Minibinder design against a Thermoanaerobacteraceae plasmid stabilization system protein

Target, the plasmid stabilization system protein: MKKTYKIEVSKKASKFILSQPKNQKERLLKAIYKLPEGEISPLKGYEPMQRIRVGDYRIIFEIDENQSLIRVLVIGNRGDIYKKI

Starting minibinder, 66 residues: HRKSAIEKLIEAAKIAAEGSSLEDQLKVFDAMLKGISPEDRGNEKEWFEAFSILTDAIDEERRAQQ

The site spans a helical face of the target, including Leu18, Leu29, Tyr33 and several lysines, and a neighboring strand carrying Ile7 and Val9. The binder covers it with helices 2 and 3 and their connecting loop. All structures and binding outcomes here come from computation, not measurement. Each design is built on, and compared with, the best so far, called the template.

Design 1. Ile36Leu/Ala57Tyr. In the loop, Ile36 shares a backbone hydrogen bond with target Ile7 and packs against Ile7 and Tyr33; Ala57 in helix 3 has no steady partner. The modelled interface deteriorates. Leu36 keeps the same contacts and Tyr57 gains none, so the contacts do not explain the decline.

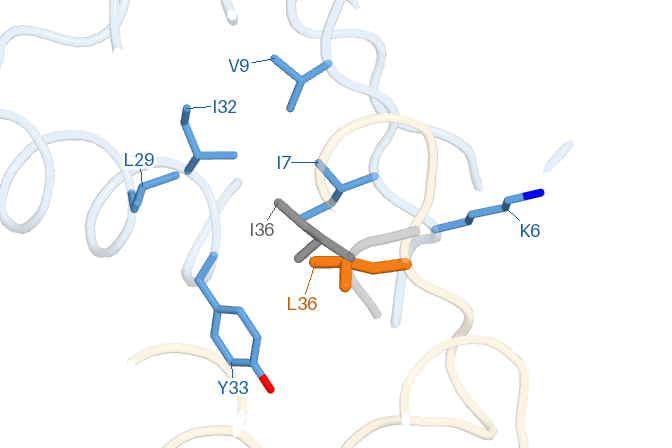
Ile36Leu near target Ile7 and Tyr33, with the old side chain gray, the new one orange and target residues blue. Here and below, any dashes link polar atoms that lie close in one sampled model; the text counts only contacts that most of the models share.

Design 2. Phe48Ala removes a helix 3 ring that lies against target Leu29, Lys30 and Tyr33. The replacement is predicted to be tolerated, and the template stays. Ala48 makes no steady contact, but binder Asp30, Gly35 and Gly42 gain hydrogen bonds to target Ser14, Ile7 and Tyr33, respectively, which may offset the lost packing.

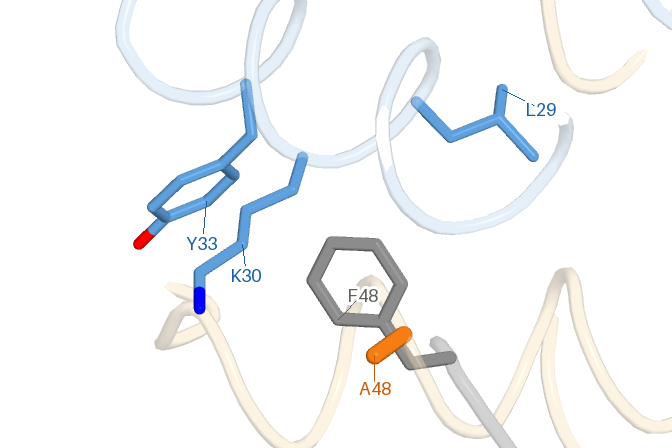
Phe48Ala beside target Leu29, Lys30 and Tyr33.

Design 3. Phe29His/Glu39Lys. Phe29 in helix 2 rests on target Ser14 and Leu18, while the loop's Glu39 has no lasting contact. The pair is predicted to be damaging. His29 keeps both partners and Lys39 reaches target Thr4. A polar ring may suit target Leu18 poorly, though the charge reversal could also be responsible.

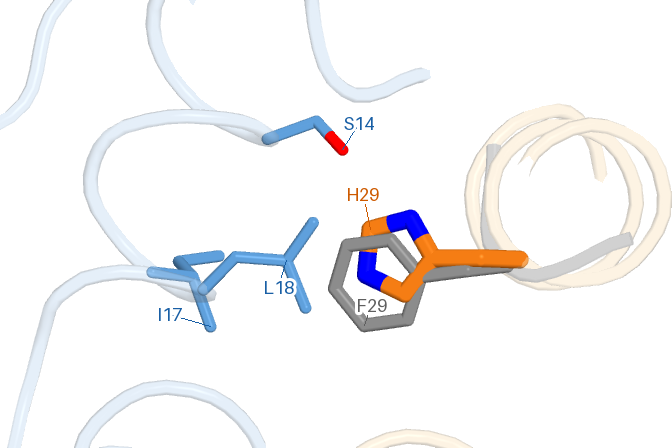
Phe29His with target Ser14, Ile17 and Leu18.

Design 4. Pro38Glu/Ser52Asp. The loop proline packs against target Tyr5, and Ser52 in helix 3 hydrogen-bonds to target Lys22. Here the modelled interface deteriorates. Glu38 touches target Thr4 instead, and Asp52 forms a salt bridge with target Lys22 but sits near Glu26. Repulsion between the acids, or loss of proline's rigidity, may outweigh the bridge.

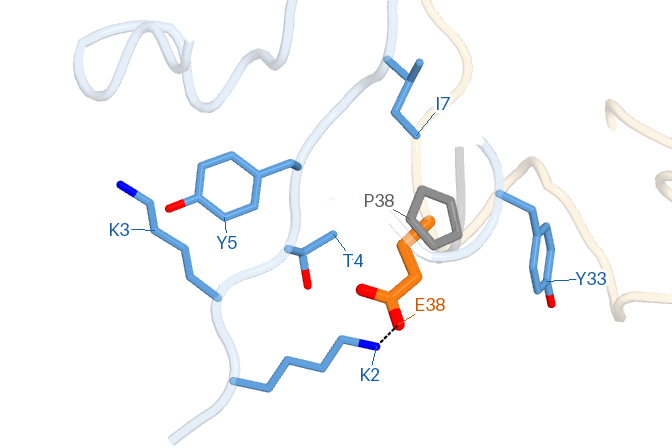
Pro38Glu near target Thr4 and Tyr5.

Design 5. Glu44Ile replaces a helix 3 acid that leans on target Tyr33. It is predicted to be severely damaging. The binder can no longer be placed reliably, leaving no new contacts to interpret. One possibility is that this end of the helix needs a polar side chain.

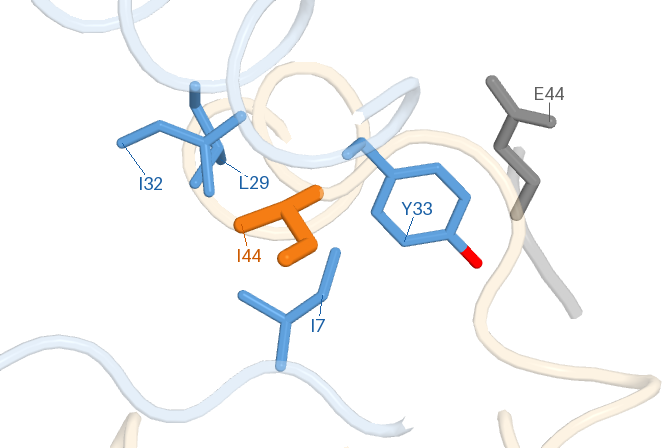
Glu44Ile laid onto the earlier design's pose, near target Ile7, Leu29, Ile32 and Tyr33.

Design 6. Phe48Ile puts a branched aliphatic side chain where the ring meets target Leu29, Lys30 and Tyr33. The modelled interface improves, and this becomes the template. Ile48 packs against target Glu26, Leu29 and Lys30. The hydrogen bonds gained with Ala48 appear again, although Ser52 loses its bond to target Lys22. Removing the ring probably lets the binder settle, while isoleucine supplies packing that alanine cannot.

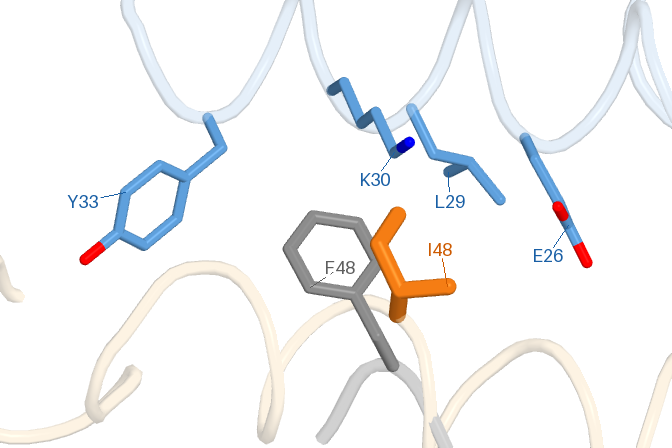
Phe48Ile among target Glu26, Leu29, Lys30 and Tyr33.

Design 7. Trp47Leu. This helix 3 tryptophan covers target Leu29 and Tyr33 and hydrogen-bonds to the Leu29 backbone. The replacement is predicted to be damaging. Leu47 retains only target Tyr33, and, among other shifts, binder Glu44 loses a salt bridge to target Lys34. Leucine seems too small to span both partners.

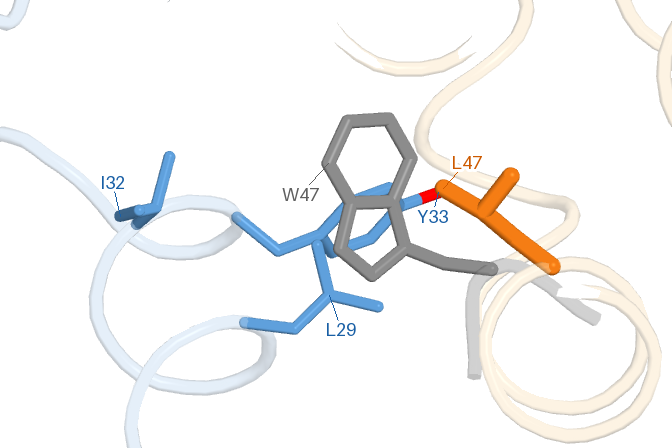
Trp47Leu beside target Leu29, Ile32 and Tyr33.

Design 8. Thr55Ser takes a methyl group from a helix 3 residue nestled against target Leu18 and Lys25. The modelled interface deteriorates sharply. Ser55 still touches target Lys25 and even hydrogen-bonds to it, but no longer reaches Leu18. That small nonpolar contact appears to be worth more than the added bond.

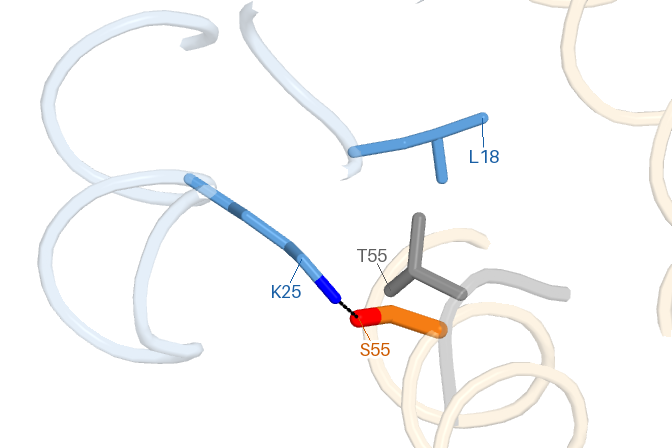
Thr55Ser with target Leu18 and Lys25.

Design 9. Trp47Ile exchanges the indole lying across target Leu29 and Tyr33 for a beta-branched side chain. The modelled interface deteriorates. Like leucine, Ile47 touches target Tyr33 alone, and new hydrogen bonds from binder Arg41 to the target backbone do not compensate. The similar results suggest that reach or ring shape matters more than branching.

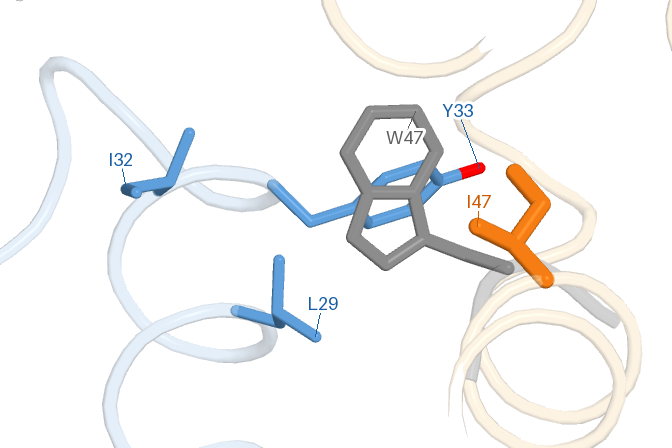
Trp47Ile near target Leu29, Ile32 and Tyr33.

Design 10. Trp47Leu/Thr55Ala alters both the tryptophan on target Leu29 and Tyr33 and the threonine on target Leu18 and Lys25. Together they are predicted to be highly damaging, and no dependable bound arrangement emerges. This fits a loss of packing at both sites, as in designs 7 and 8.

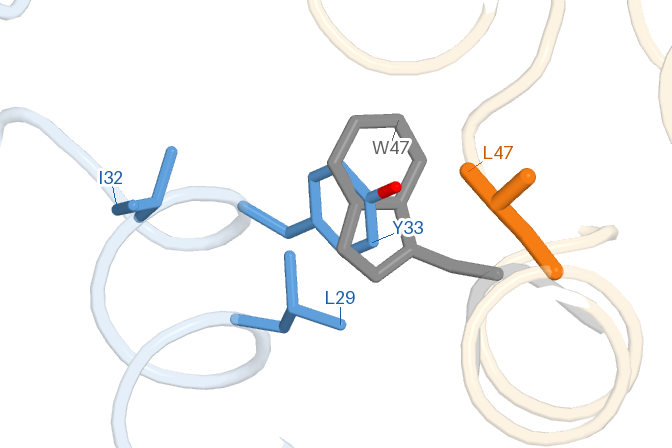
Trp47Leu, one of the paired replacements, with target Leu29, Ile32 and Tyr33.

Design 11. Ile6Gly/Trp47Phe. Ile6 in helix 1 makes no steady contact, whereas Trp47 engages target Leu29 and Tyr33. The combination is predicted to be advantageous, and both replacements enter the template. Phe47 keeps both packing partners without the indole's hydrogen bond, and Gly6 remains uninvolved. An aromatic ring at 47 therefore seems more important than that bond, but the gain cannot be assigned to either replacement alone.

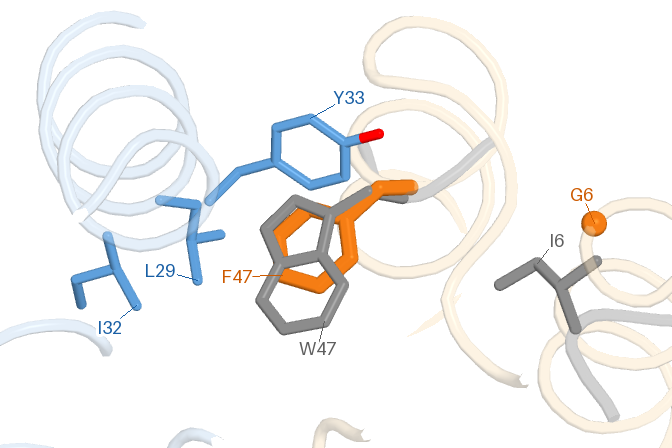
Ile6Gly/Trp47Phe, with target Leu29, Ile32 and Tyr33.

Design 12. Phe29Ser swaps the helix 2 ring on target Ser14 and Leu18 for a small polar group. The modelled interface deteriorates greatly. Ser29 only grazes target Leu18, and binder Ile58 loses its contact with that leucine too. The ring probably holds together a hydrophobic cluster involving both binding helices.

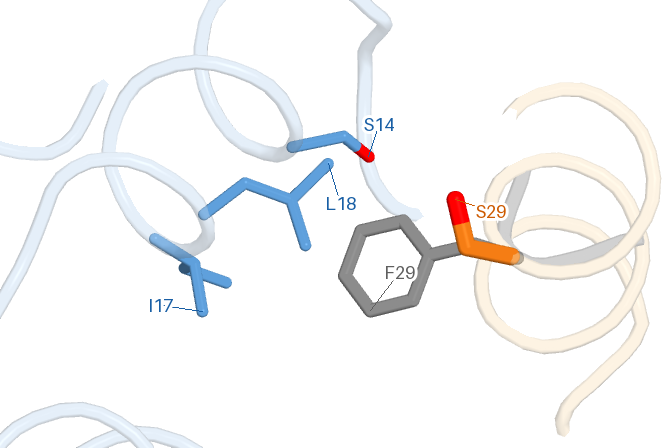
Phe29Ser beside target Ser14, Ile17 and Leu18.

Design 13. Asp30Glu lengthens a helix 2 acid that, in this template, rests against target Lys11. The modelled interface is essentially unchanged, and the template keeps aspartate. Glu30 makes the same contact, so the extra methylene apparently adds little.

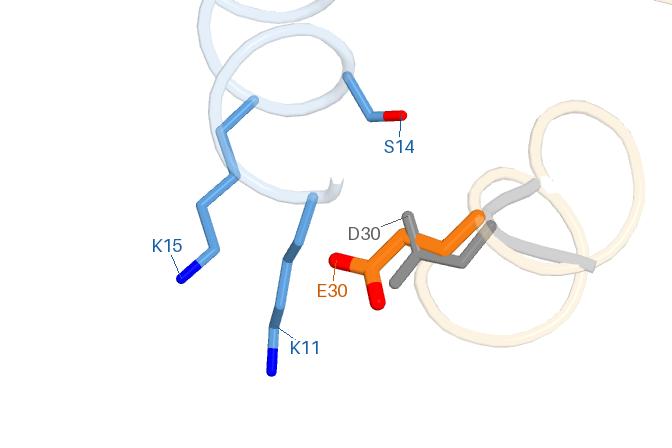
Asp30Glu near target Lys11, Ser14 and Lys15.

Design 14. Ile48Met places a flexible side chain where isoleucine meets target Glu26, Leu29 and Lys30. It is predicted to be tolerated but is not carried forward. Met48 keeps those partners, while binder Ser52 switches its hydrogen bond from target Glu26 to Lys22. Either medium-sized nonpolar residue seems to fill this space adequately.

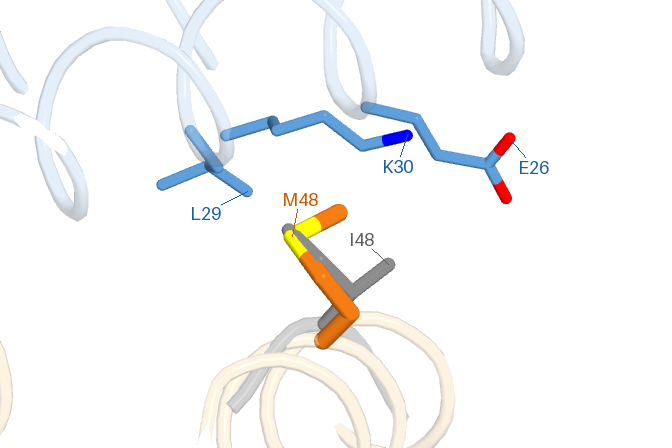
Ile48Met with target Glu26, Leu29 and Lys30.

Design 15. Asp30Lys reverses the charge of the residue touching target Lys11. Predicted binding is about the same, and the template stands. Binder Lys30 now lies close to a like charge, which the flexible lysines may accommodate by turning toward solvent. Together with design 13, this suggests that charge matters little here.

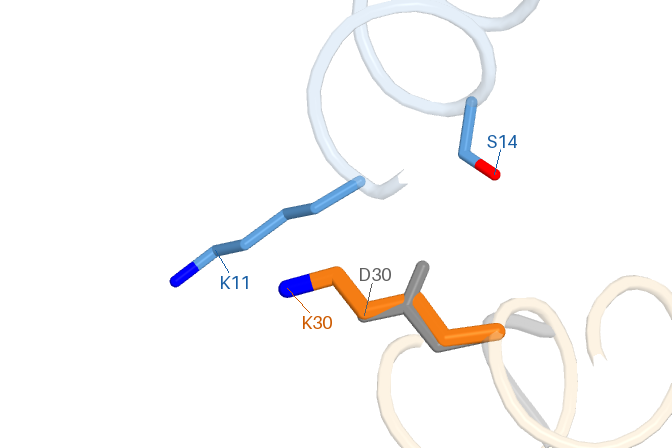
Asp30Lys beside target Lys11 and Ser14.

Design 16. Ile48His/Ser52Tyr. Ile48 contacts target Glu26, Leu29 and Lys30, and Ser52, a helical turn away, hydrogen-bonds to that glutamate. The pair is predicted to be strongly damaging. His48 retains only target Lys30, Tyr52 lies against target Lys22, and binder Thr55 parts from target Leu18. Polarity at 48 or bulk at 52 may unseat helix 3; their effects are not separated.

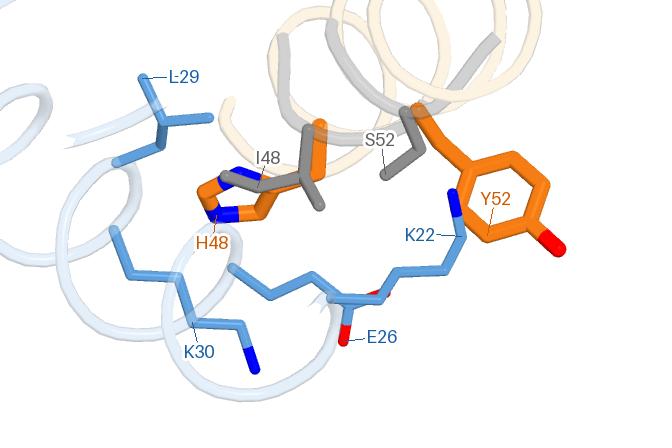
Ile48His/Ser52Tyr among target Lys22, Glu26, Leu29 and Lys30.

Design 17. Asn43Met changes a loop residue that just brushes target Tyr33. The modelled interface deteriorates. The backbones of binder Met43 and Asp40 now bond to that tyrosine in place of Gly42, while Pro38 shifts from target Tyr5 to Lys6 and Ile48 leaves target Glu26. Asparagine may support a loop shape that fits better overall.

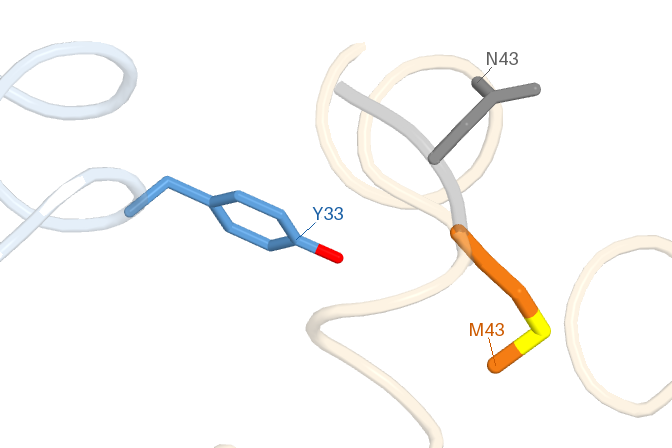
Asn43Met near target Tyr33.

Design 18. Asp40Ser removes a charge from a loop position with no steady target partner. The replacement is predicted to be advantageous and joins the template. Ser40 has no steady partner either, so contacts offer no explanation; an effect on loop conformation is only a guess.

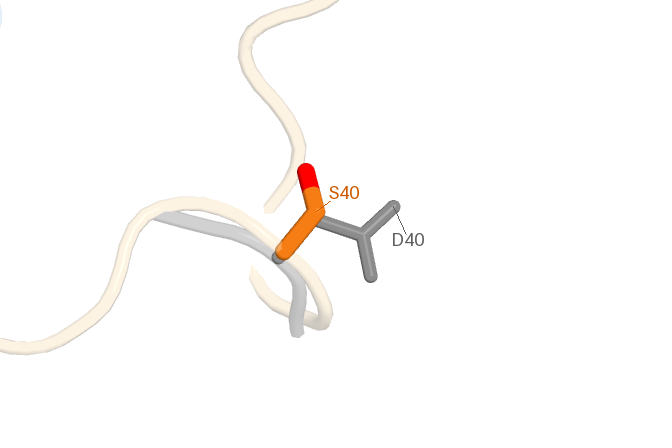
Asp40Ser, with no target residue close enough to be drawn.

Design 19. Ser37Glu introduces an acid where the loop lightly touches target Lys6. It is predicted to be tolerated, leaving the template as it is. Glu37 packs against that lysine and forms a salt bridge. Meanwhile, binder Arg62 loses both its hydrogen bond to the target Leu18 backbone and its proximity to the like-charged Lys25. These changes may cancel, or the bridge may be too exposed to contribute much.

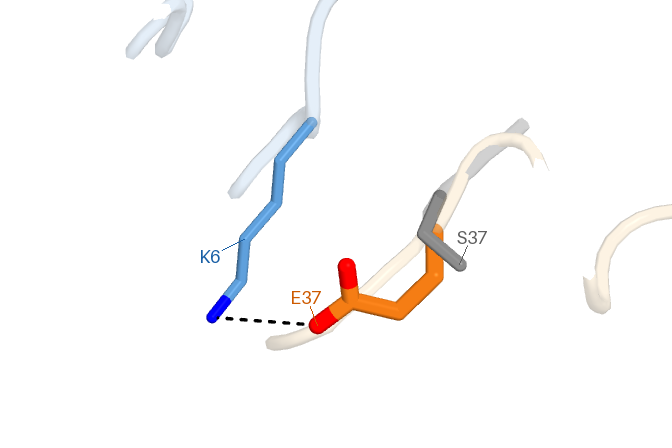
Ser37Glu beside target Lys6.

The best overall is design 18, carrying Ile6Gly/Asp40Ser/Trp47Phe/Phe48Ile. Its predicted binding is far better than that of the starting design, and its interface is modelled with confidence.

Final sequence: HRKSAGEKLIEAAKIAAEGSSLEDQLKVFDAMLKGISPESRGNEKEFIEAFSILTDAIDEERRAQQ

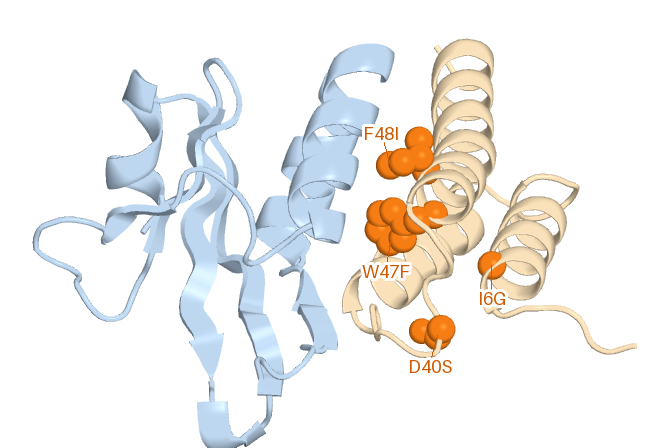
The final complex, with the target pale blue, the binder pale orange and side chains that differ from the start as orange spheres.

The predictions favor nonpolar cover over two patches of this target. Around target Leu18, they favor a hydrophobic ring at binder position 29 and threonine's methyl group at 55, with binder Ile58 alongside. Around target Leu29 and Tyr33, they favor an aromatic residue at binder position 47 and isoleucine or methionine at 48, next to binder Phe51.

Polar contacts frame these patches in the model. The backbones of binder Leu33 and Ile36 pair with target Val9 and Ile7, and binder Glu44, Asp56 and Asp59 form salt bridges with target Lys34, Lys22 and Lys25, respectively. In the binder loop, the predictions prefer serine to aspartate at 40 and asparagine to methionine at 43, while positions 30 and 37 accept the charge changes tried. They argue against serine at binder position 29 or 55, isoleucine at 44, leucine or isoleucine at 47, and histidine at 48 combined with tyrosine at 52.